The target is an anti-anti-sigma factor from Dermacoccaceae.

Target sequence: MSDFVARSTRPHRYKSVPGFEVHQVLPGTELAVIGELNVNTISVVRDALSAAIDSGEGELRVRLHGAEVIDAAGLGVLVGADRRAAKAGRHLVLTDVSPRLDRVIRSTKLSRVLTWTTPPVAATA

Starting binder sequence: MTKKKLKKIIKKIVKKIFRIFRKDGIGVHPTEGVVDYLVVIAMEILKDELSKKEVEENKEEAKEIMTKDFEYAIENGIEINPELVDLIEDN

This is the structural model for those sequences.
Amino acid sequence: MSDFVARSTRPHRYKSVPGFEVHQVLPGTELAVIGELNVNTISVVRDALSAAIDSGEGELRVRLHGAEVIDAAGLGVLVGADRRAAKAGRHLVLTDVSPRLDRVIRSTKLSRVLTWTTPPVAATA
Amino acid sequence: MTKKKLKKIIKKIVKKIFRIFRKDGIGVHPTEGVVDYLVVIAMEILKDELSKKEVEENKEEAKEIMTKDFEYAIENGIEINPELVDLIEDN
């Protein structure tokens, strides 16, 4: 019973593979991305977004509260999903964008191609 | 506008992009399509530097130069080290 893999007592041990998860909050309508968007995870998020785009209608919300974008490839996968959603007649919206990602989107002029919101606080007054 | 002037403007844009990424800790790794996304960003910045007519007249050549500059920087850079951009720009 001794537990080869179980001896690996990593914190937050339930994770799909590189410590990265995509949860279907509302199938085809809202996803939550948790973990780092980087070269090792972009295929997972790309596939999940493609499936969601194909299986729903209208606005597709991608919640980024638990996500970090630390690589240009991660930004690229979000842009690619936006283009694919538009081709399917849908509208991709990034929600709960961190202050770091907000700065990067604005600094890189991706604000001209992406729709996003930050957490709704007094800043909306 | 001359090709040399366009190349100089584009080198400044490429350098600016890597400086933005360094400031916020964004890595640039050689993955499929990453150069294409970087060119999209660079073209948006170029639209702020040139007139609409200049952008339209030079956009295909600008994309070629941007692609070469990003490919060179990524191939010759230590990952996430934007200082190498300064070493590979043509003086």

All structures and binding outcomes here are computed rather than measured, so experiments might show something different.

## Mutant V28S

Q: What's the predicted effect of the binder substitution V28S on binding to the target?

A: Strongly negative. V28 lies in a binder loop and only grazes the target's D71 and A72, yet with serine there the binder cannot be placed on the target with confidence. Such slight contact does not explain the loss, though valine may help hold the loop in shape. The starting design remains the parent sequence.

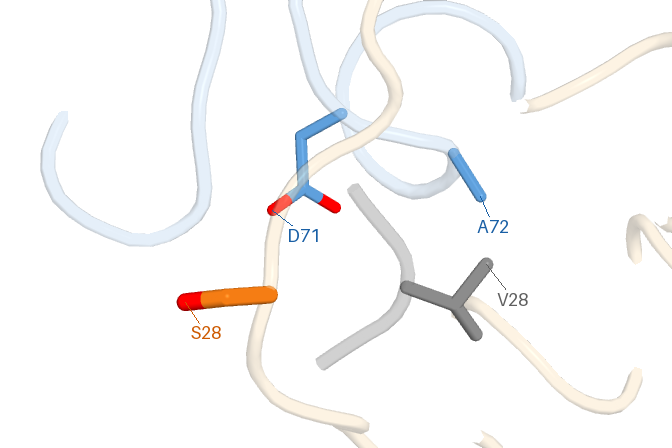
V28S laid onto the starting pose, with the old side chain in gray, the new one in orange, and target residues D71 and A72 in blue. Each close-up shows one of several predicted models, with close polar atoms joined by dashes; the description keeps to bonds found in a majority of the models.

## Mutant D24Y

Q: Is the interaction with the target likely to be reinforced by D24Y?

A: Yes, likely reinforced. In the binder's first helix, D24 forms a salt bridge with target R103, rests against V104 and has a backbone hydrogen bond to R100. Tyrosine trades the salt bridge for packing against R103 and keeps the rest, while binder V40 gains contact with target R83. A ring lying against the long arginine side chain may suit this spot better than a negative charge. D24Y is carried forward.

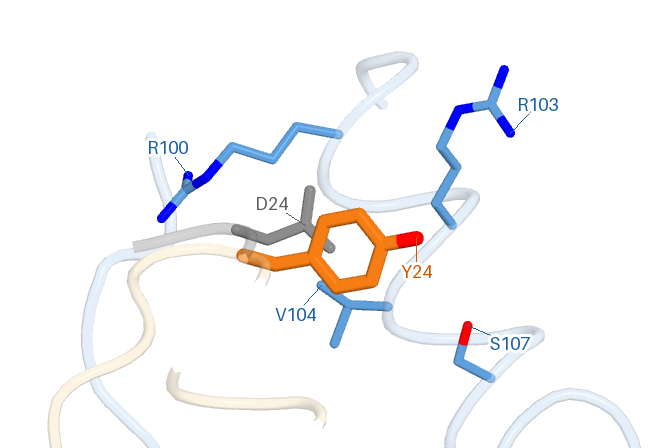
D24Y beside target residues R100, R103, V104 and S107.

## Mutant I26E

Q: Is I26E predicted to be harmful or helpful to the complex?

A: Harmful. The binder's loop residue I26 nestles against target I70, D71 and V104. Glutamate keeps only I70, with which it gains a backbone hydrogen bond. Binder G25 and G27 lose their backbone bonds to target R100 and I70, respectively, although binder F21 and H29 add some packing. A charge is probably unwelcome at this largely nonpolar spot, and I26 stays.

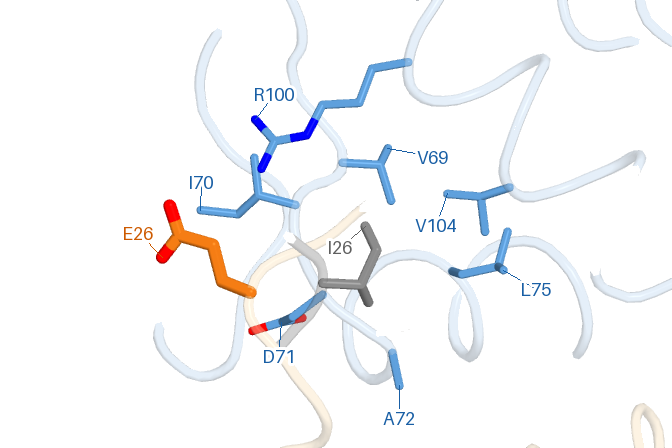
I26E among target residues including I70, D71, R100 and V104.

## Mutant I20V

Q: Is the I20V mutant expected to bind less or more avidly than the parent sequence?

A: Less avidly. From the binder's first helix, both isoleucine and valine touch target S107 and T108, so no lost partner accounts for the result. Valine is one carbon smaller and may fill the space less snugly. I20 is kept.

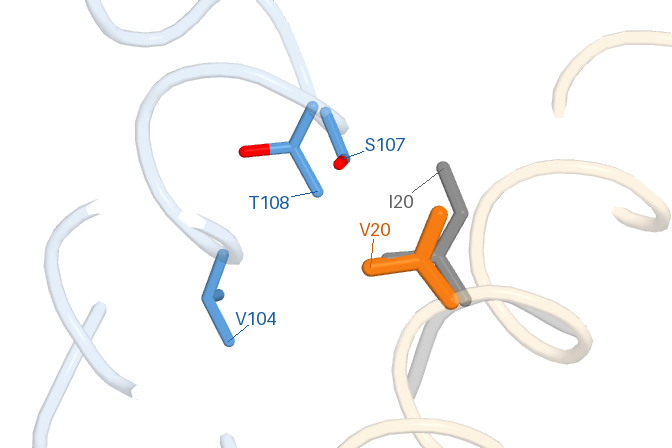
I20V with target residues V104, S107 and T108.

## Mutant V28Y

Q: What's the modelled effect of V28Y on binding?

A: Strongly negative. In the parent sequence this loop valine just brushes target A72, and tyrosine makes only glancing contact with D71 and A72. The interface offers little explanation. Since both a small polar residue and a large aromatic one fare badly, the loop may depend on valine's size and shape for its own structure. V28 stays.

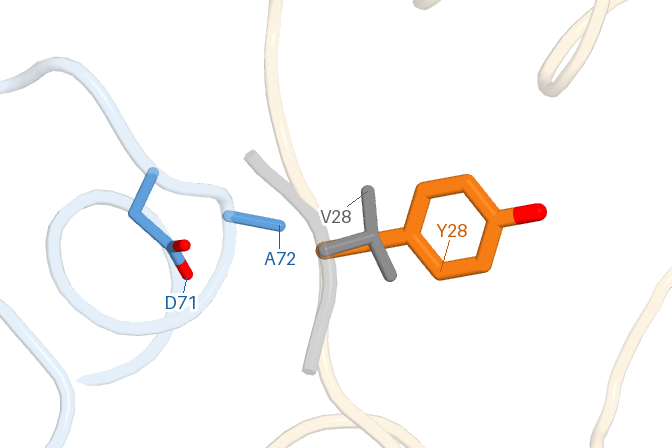
V28Y near target residues D71 and A72.

## Mutant I26K

Q: Is I26K likely to reinforce the interaction with the target?

A: No, it is likely to undermine it severely. Where the loop isoleucine sits against target I70, D71 and V104, lysine yields no reliable bound arrangement, so its contacts cannot be described. With both charges now disfavored, position 26 appears to need a hydrophobic side chain, even with the target's acidic D71 nearby. The parent sequence is unchanged.

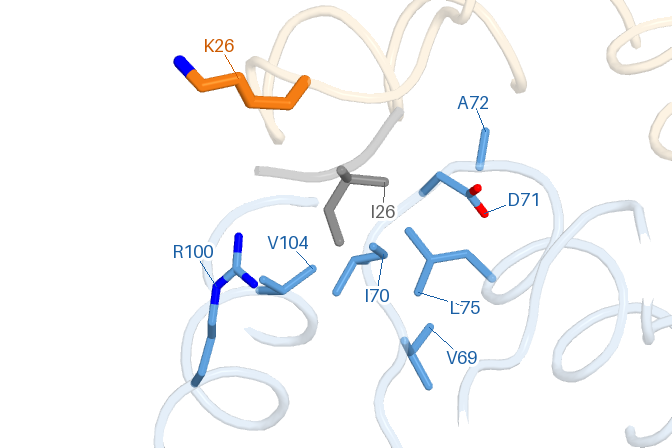
I26K among target residues including I70, D71 and V104.

## Mutant I20M

Q: Is I20M expected to harm or help the complex?

A: Harm it, by a wide margin. Methionine meets target S107 and T108 just as isoleucine does, and binder Y24, a helical turn away, even gains packing and a hydrogen bond with S107. These contacts do not account for the drop. Taken with I20V, it suggests a close fit to isoleucine that neither a shorter nor a longer, more flexible side chain reproduces. I20 remains.

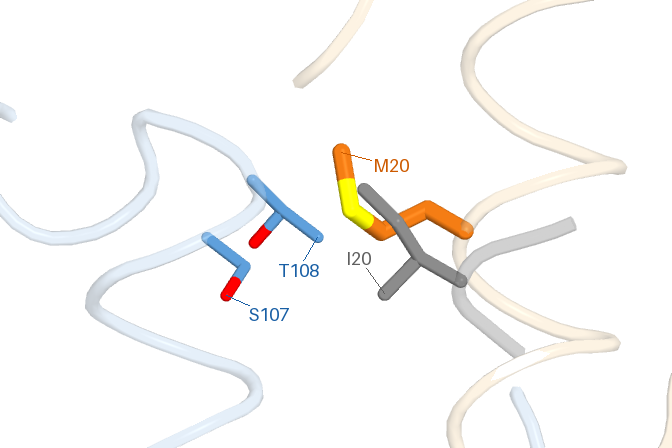
I20M next to target residues S107 and T108.

## Mutant I45F

Q: Would the I45F mutant be predicted to bind less or more avidly than the parent sequence?

A: More avidly. In the binder's second helix, I45 touches only target K109, whereas phenylalanine also reaches T108. Binder F21 takes over from I20 against T108, and binder Y37 and E44 gain contact with target V79 and K109, respectively. The benefit may come from this resettling, or from a side chain that sits more easily in the helix than beta-branched isoleucine. I45F joins D24Y in the parent sequence.

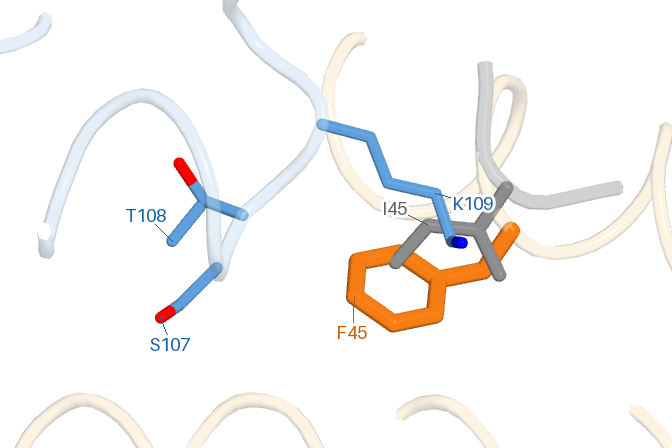
I45F beside target residues S107, T108 and K109.

## Mutant I41K

Q: What's the computed effect of I41K on binding to the target?

A: Strongly negative. I41, in the binder's second helix, lies against target T108 and L110, and the lysine mutant gives no trustworthy model of the complex. A plausible reason is the cost of burying a charge against the target's leucine. I41 is retained.

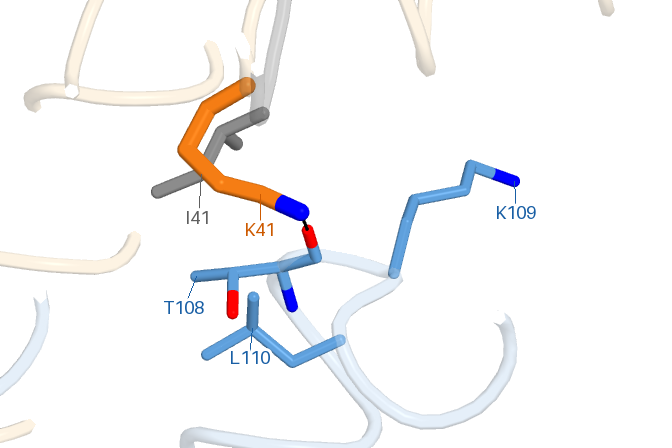
I41K with target residues T108, K109 and L110.

## Mutant F45W

Q: Is the interaction likely to be reinforced by F45W?

A: No, likely undermined. Tryptophan preserves this second-helix position's packing against target T108 and K109 and adds a hydrogen bond to the T108 backbone, but binder E44 loses contact with K109. The larger ring may crowd the site by more than the new bond repays. F45 stays.

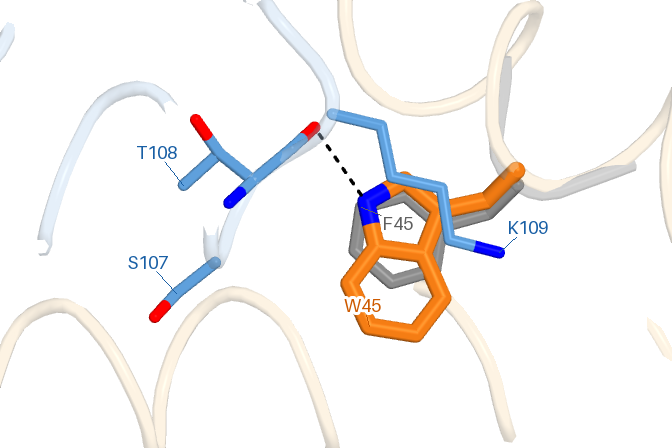
F45W alongside target residues S107, T108 and K109.

## Mutant Y24V

Q: In the predictions, is Y24V harmful or helpful to the complex?

A: Very harmful. Valine retains the backbone hydrogen bond to target R100 and the contact with V104, but no longer reaches R103. In the other helix, binder V40 replaces Y37 against target V79. Aspartate and tyrosine each engage R103 in their own way, so leaving it untouched may be what costs so much. Y24 is kept.

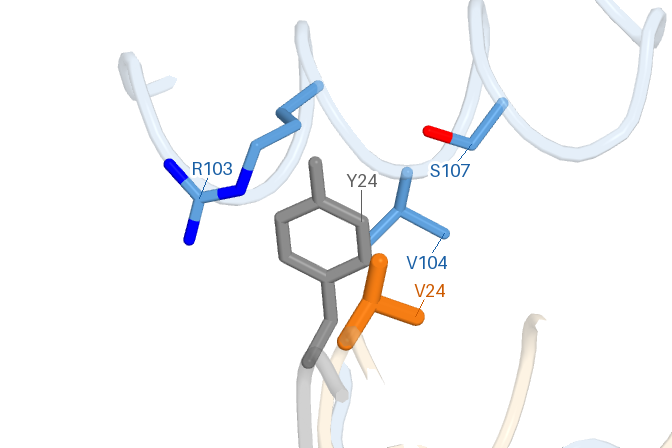
Y24V near target residues R103, V104 and S107.

## Mutant Y37L

Q: Should we expect the Y37L mutant to bind less or more avidly than the parent sequence?

A: More avidly. From the binder's second helix, Y37 covers target A72, L75, G76, V79 and L110, and leucine keeps all but L110. Binder T31 and V34 now touch target A73, and binder Y24 hydrogen-bonds to target S107, while binder F21 leaves target L75. A compact aliphatic side chain probably settles better onto this nonpolar helix face, letting its neighbors approach. Y37L enters the parent sequence.

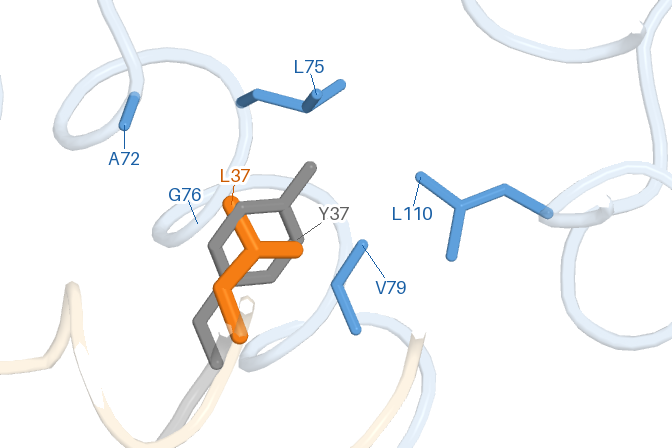
Y37L with target residues A72, L75, G76, V79 and L110.

## Mutant T31K

Q: What's the predicted effect of T31K on binding?

A: Neutral. The binder's loop residue T31 touches target V39 and A73; lysine keeps V39 and exchanges A73 for I42. The trade seems even, perhaps because lysine can pack with its carbon chain while leaving its charge in water. The substitution is not carried forward.

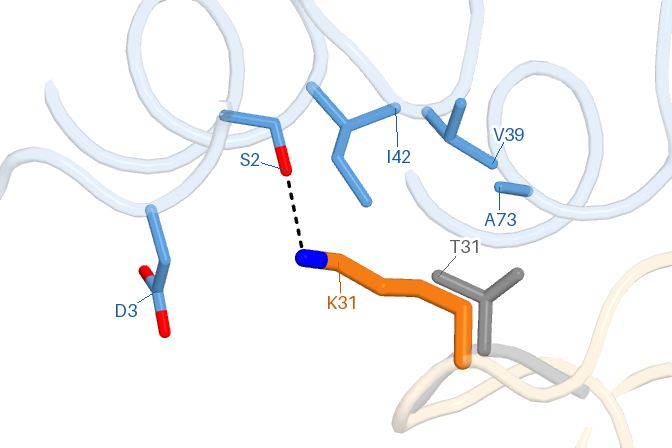
T31K among target residues including V39, I42 and A73.

## Mutant L37H

Q: Is L37H likely to reinforce the interaction?

A: No, it is likely to undermine it. Histidine touches target G76 and hydrogen-bonds to its backbone, but gives up leucine's packing against A72, L75 and V79. Binder T31 and V34 lose target A73, and binder Y24 loses its bond to target S107, though binder F21 and H29 gain some packing. As with tyrosine, a ring with a polar group seems a poorer match for this surface. L37 stays.

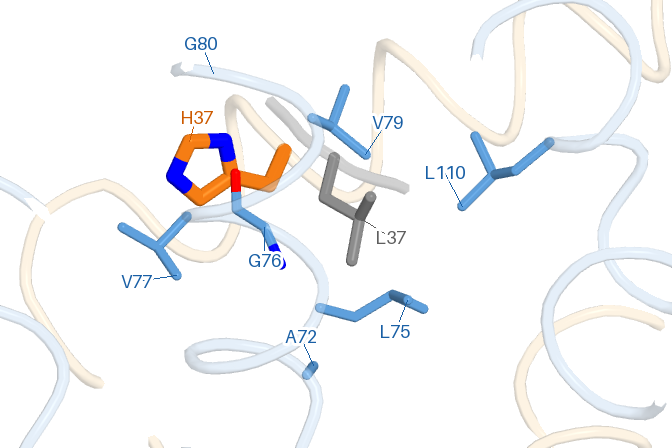
L37H facing target residues including A72, L75, G76 and V79.

## Mutant F45L

Q: Is F45L predicted to be harmful or helpful to the complex?

A: Neither; roughly neutral. Leucine holds on to target K109 but not T108, where binder I20 also replaces F21, among other nearby shifts. Leucine thus has the same partner that isoleucine had here, yet does about as well as phenylalanine. This suggests that side-chain shape or fit within the helix matters more than reaching T108. The parent sequence keeps F45.

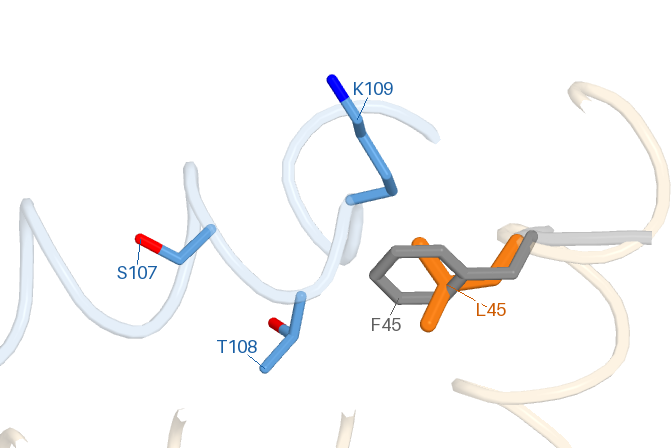
F45L next to target residues S107, T108 and K109.

## Mutant Y24H

Q: Is the Y24H mutant modelled to bind less or more avidly than the parent sequence?

A: About equally avidly. Histidine reproduces tyrosine's contacts from the first helix: the backbone hydrogen bond to target R100, packing against R103 and V104, and the hydrogen bond to S107. Either ring appears able to do the job. Y24 remains.

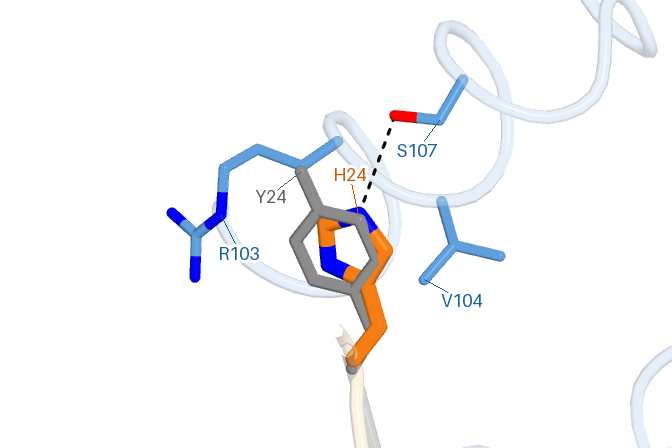
Y24H beside target residues R103, V104 and S107.

## Mutant L37I

Q: What's the expected effect of L37I on binding?

A: Neutral. Isoleucine covers the same target residues as leucine: A72, L75, G76 and V79. Binder F21 regains target L75, while binder Y24, T31 and E44 lose their links to target S107, A73 and V113, respectively. The patch seems to accept either aliphatic shape, and L37 is kept.

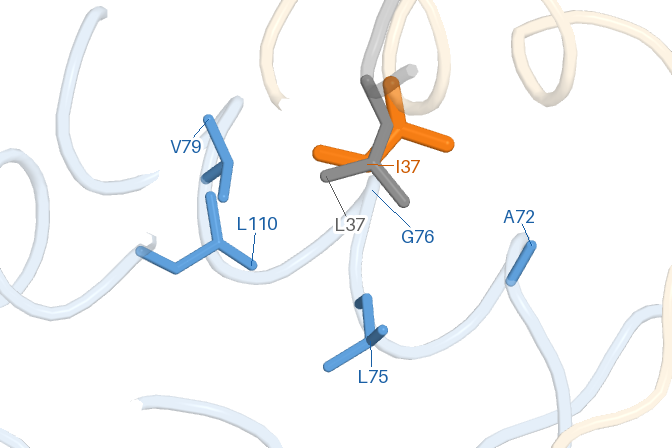
L37I with target residues A72, L75, G76, V79 and L110.

## The final design

The best design overall carries D24Y/Y37L/I45F. It is predicted to bind far better than the starting design, and its interface is modelled with confidence.

Final binder sequence: MTKKKLKKIIKKIVKKIFRIFRKYGIGVHPTEGVVDLLVVIAMEFLKDELSKKEVEENKEEAKEIMTKDFEYAIENGIEINPELVDLIEDN

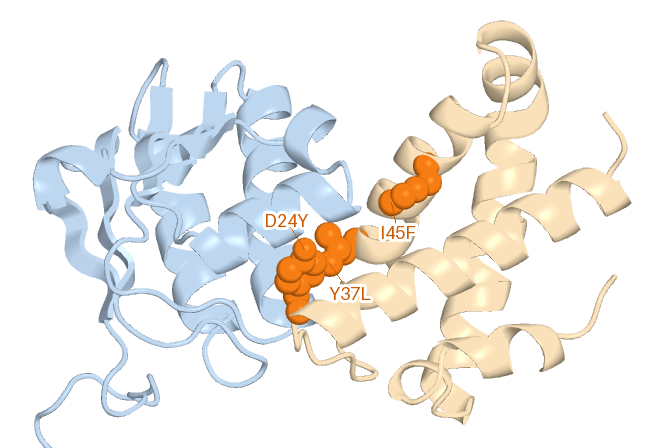
The whole final complex, with the target in pale blue, the binder in pale orange and the side chains changed by D24Y/Y37L/I45F as orange spheres.

## What this target wants from a binder

The predictions favor a hydrophobic center made of medium-sized aliphatic side chains. Binder I26 lies against target I70 and V104, leucine or isoleucine at binder position 37 covers the target helix from A72 to V79, and binder I41 meets target T108 and L110. Around these, they favor a tyrosine or histidine ring at position 24 against target R103, isoleucine at 20 beside target S107, and phenylalanine or leucine at 45 against target K109. Binder V28 is favored too, despite making so little contact, whereas position 31 accepts threonine or lysine.

In the final model, binder G25 and G27 make backbone hydrogen bonds to the target, binder E44 forms a salt bridge with target R112, and binder D48 pairs with target K109 and R112, though no mutant tests these positions.

The predictions argue against either charge at binder position 26, lysine at 41, serine or tyrosine at 28, valine or methionine at 20, valine at 24, polar rings at 37 and tryptophan at 45. At positions 37 and 45, they prefer a well-fitting nonpolar side chain to one that adds a hydrogen bond.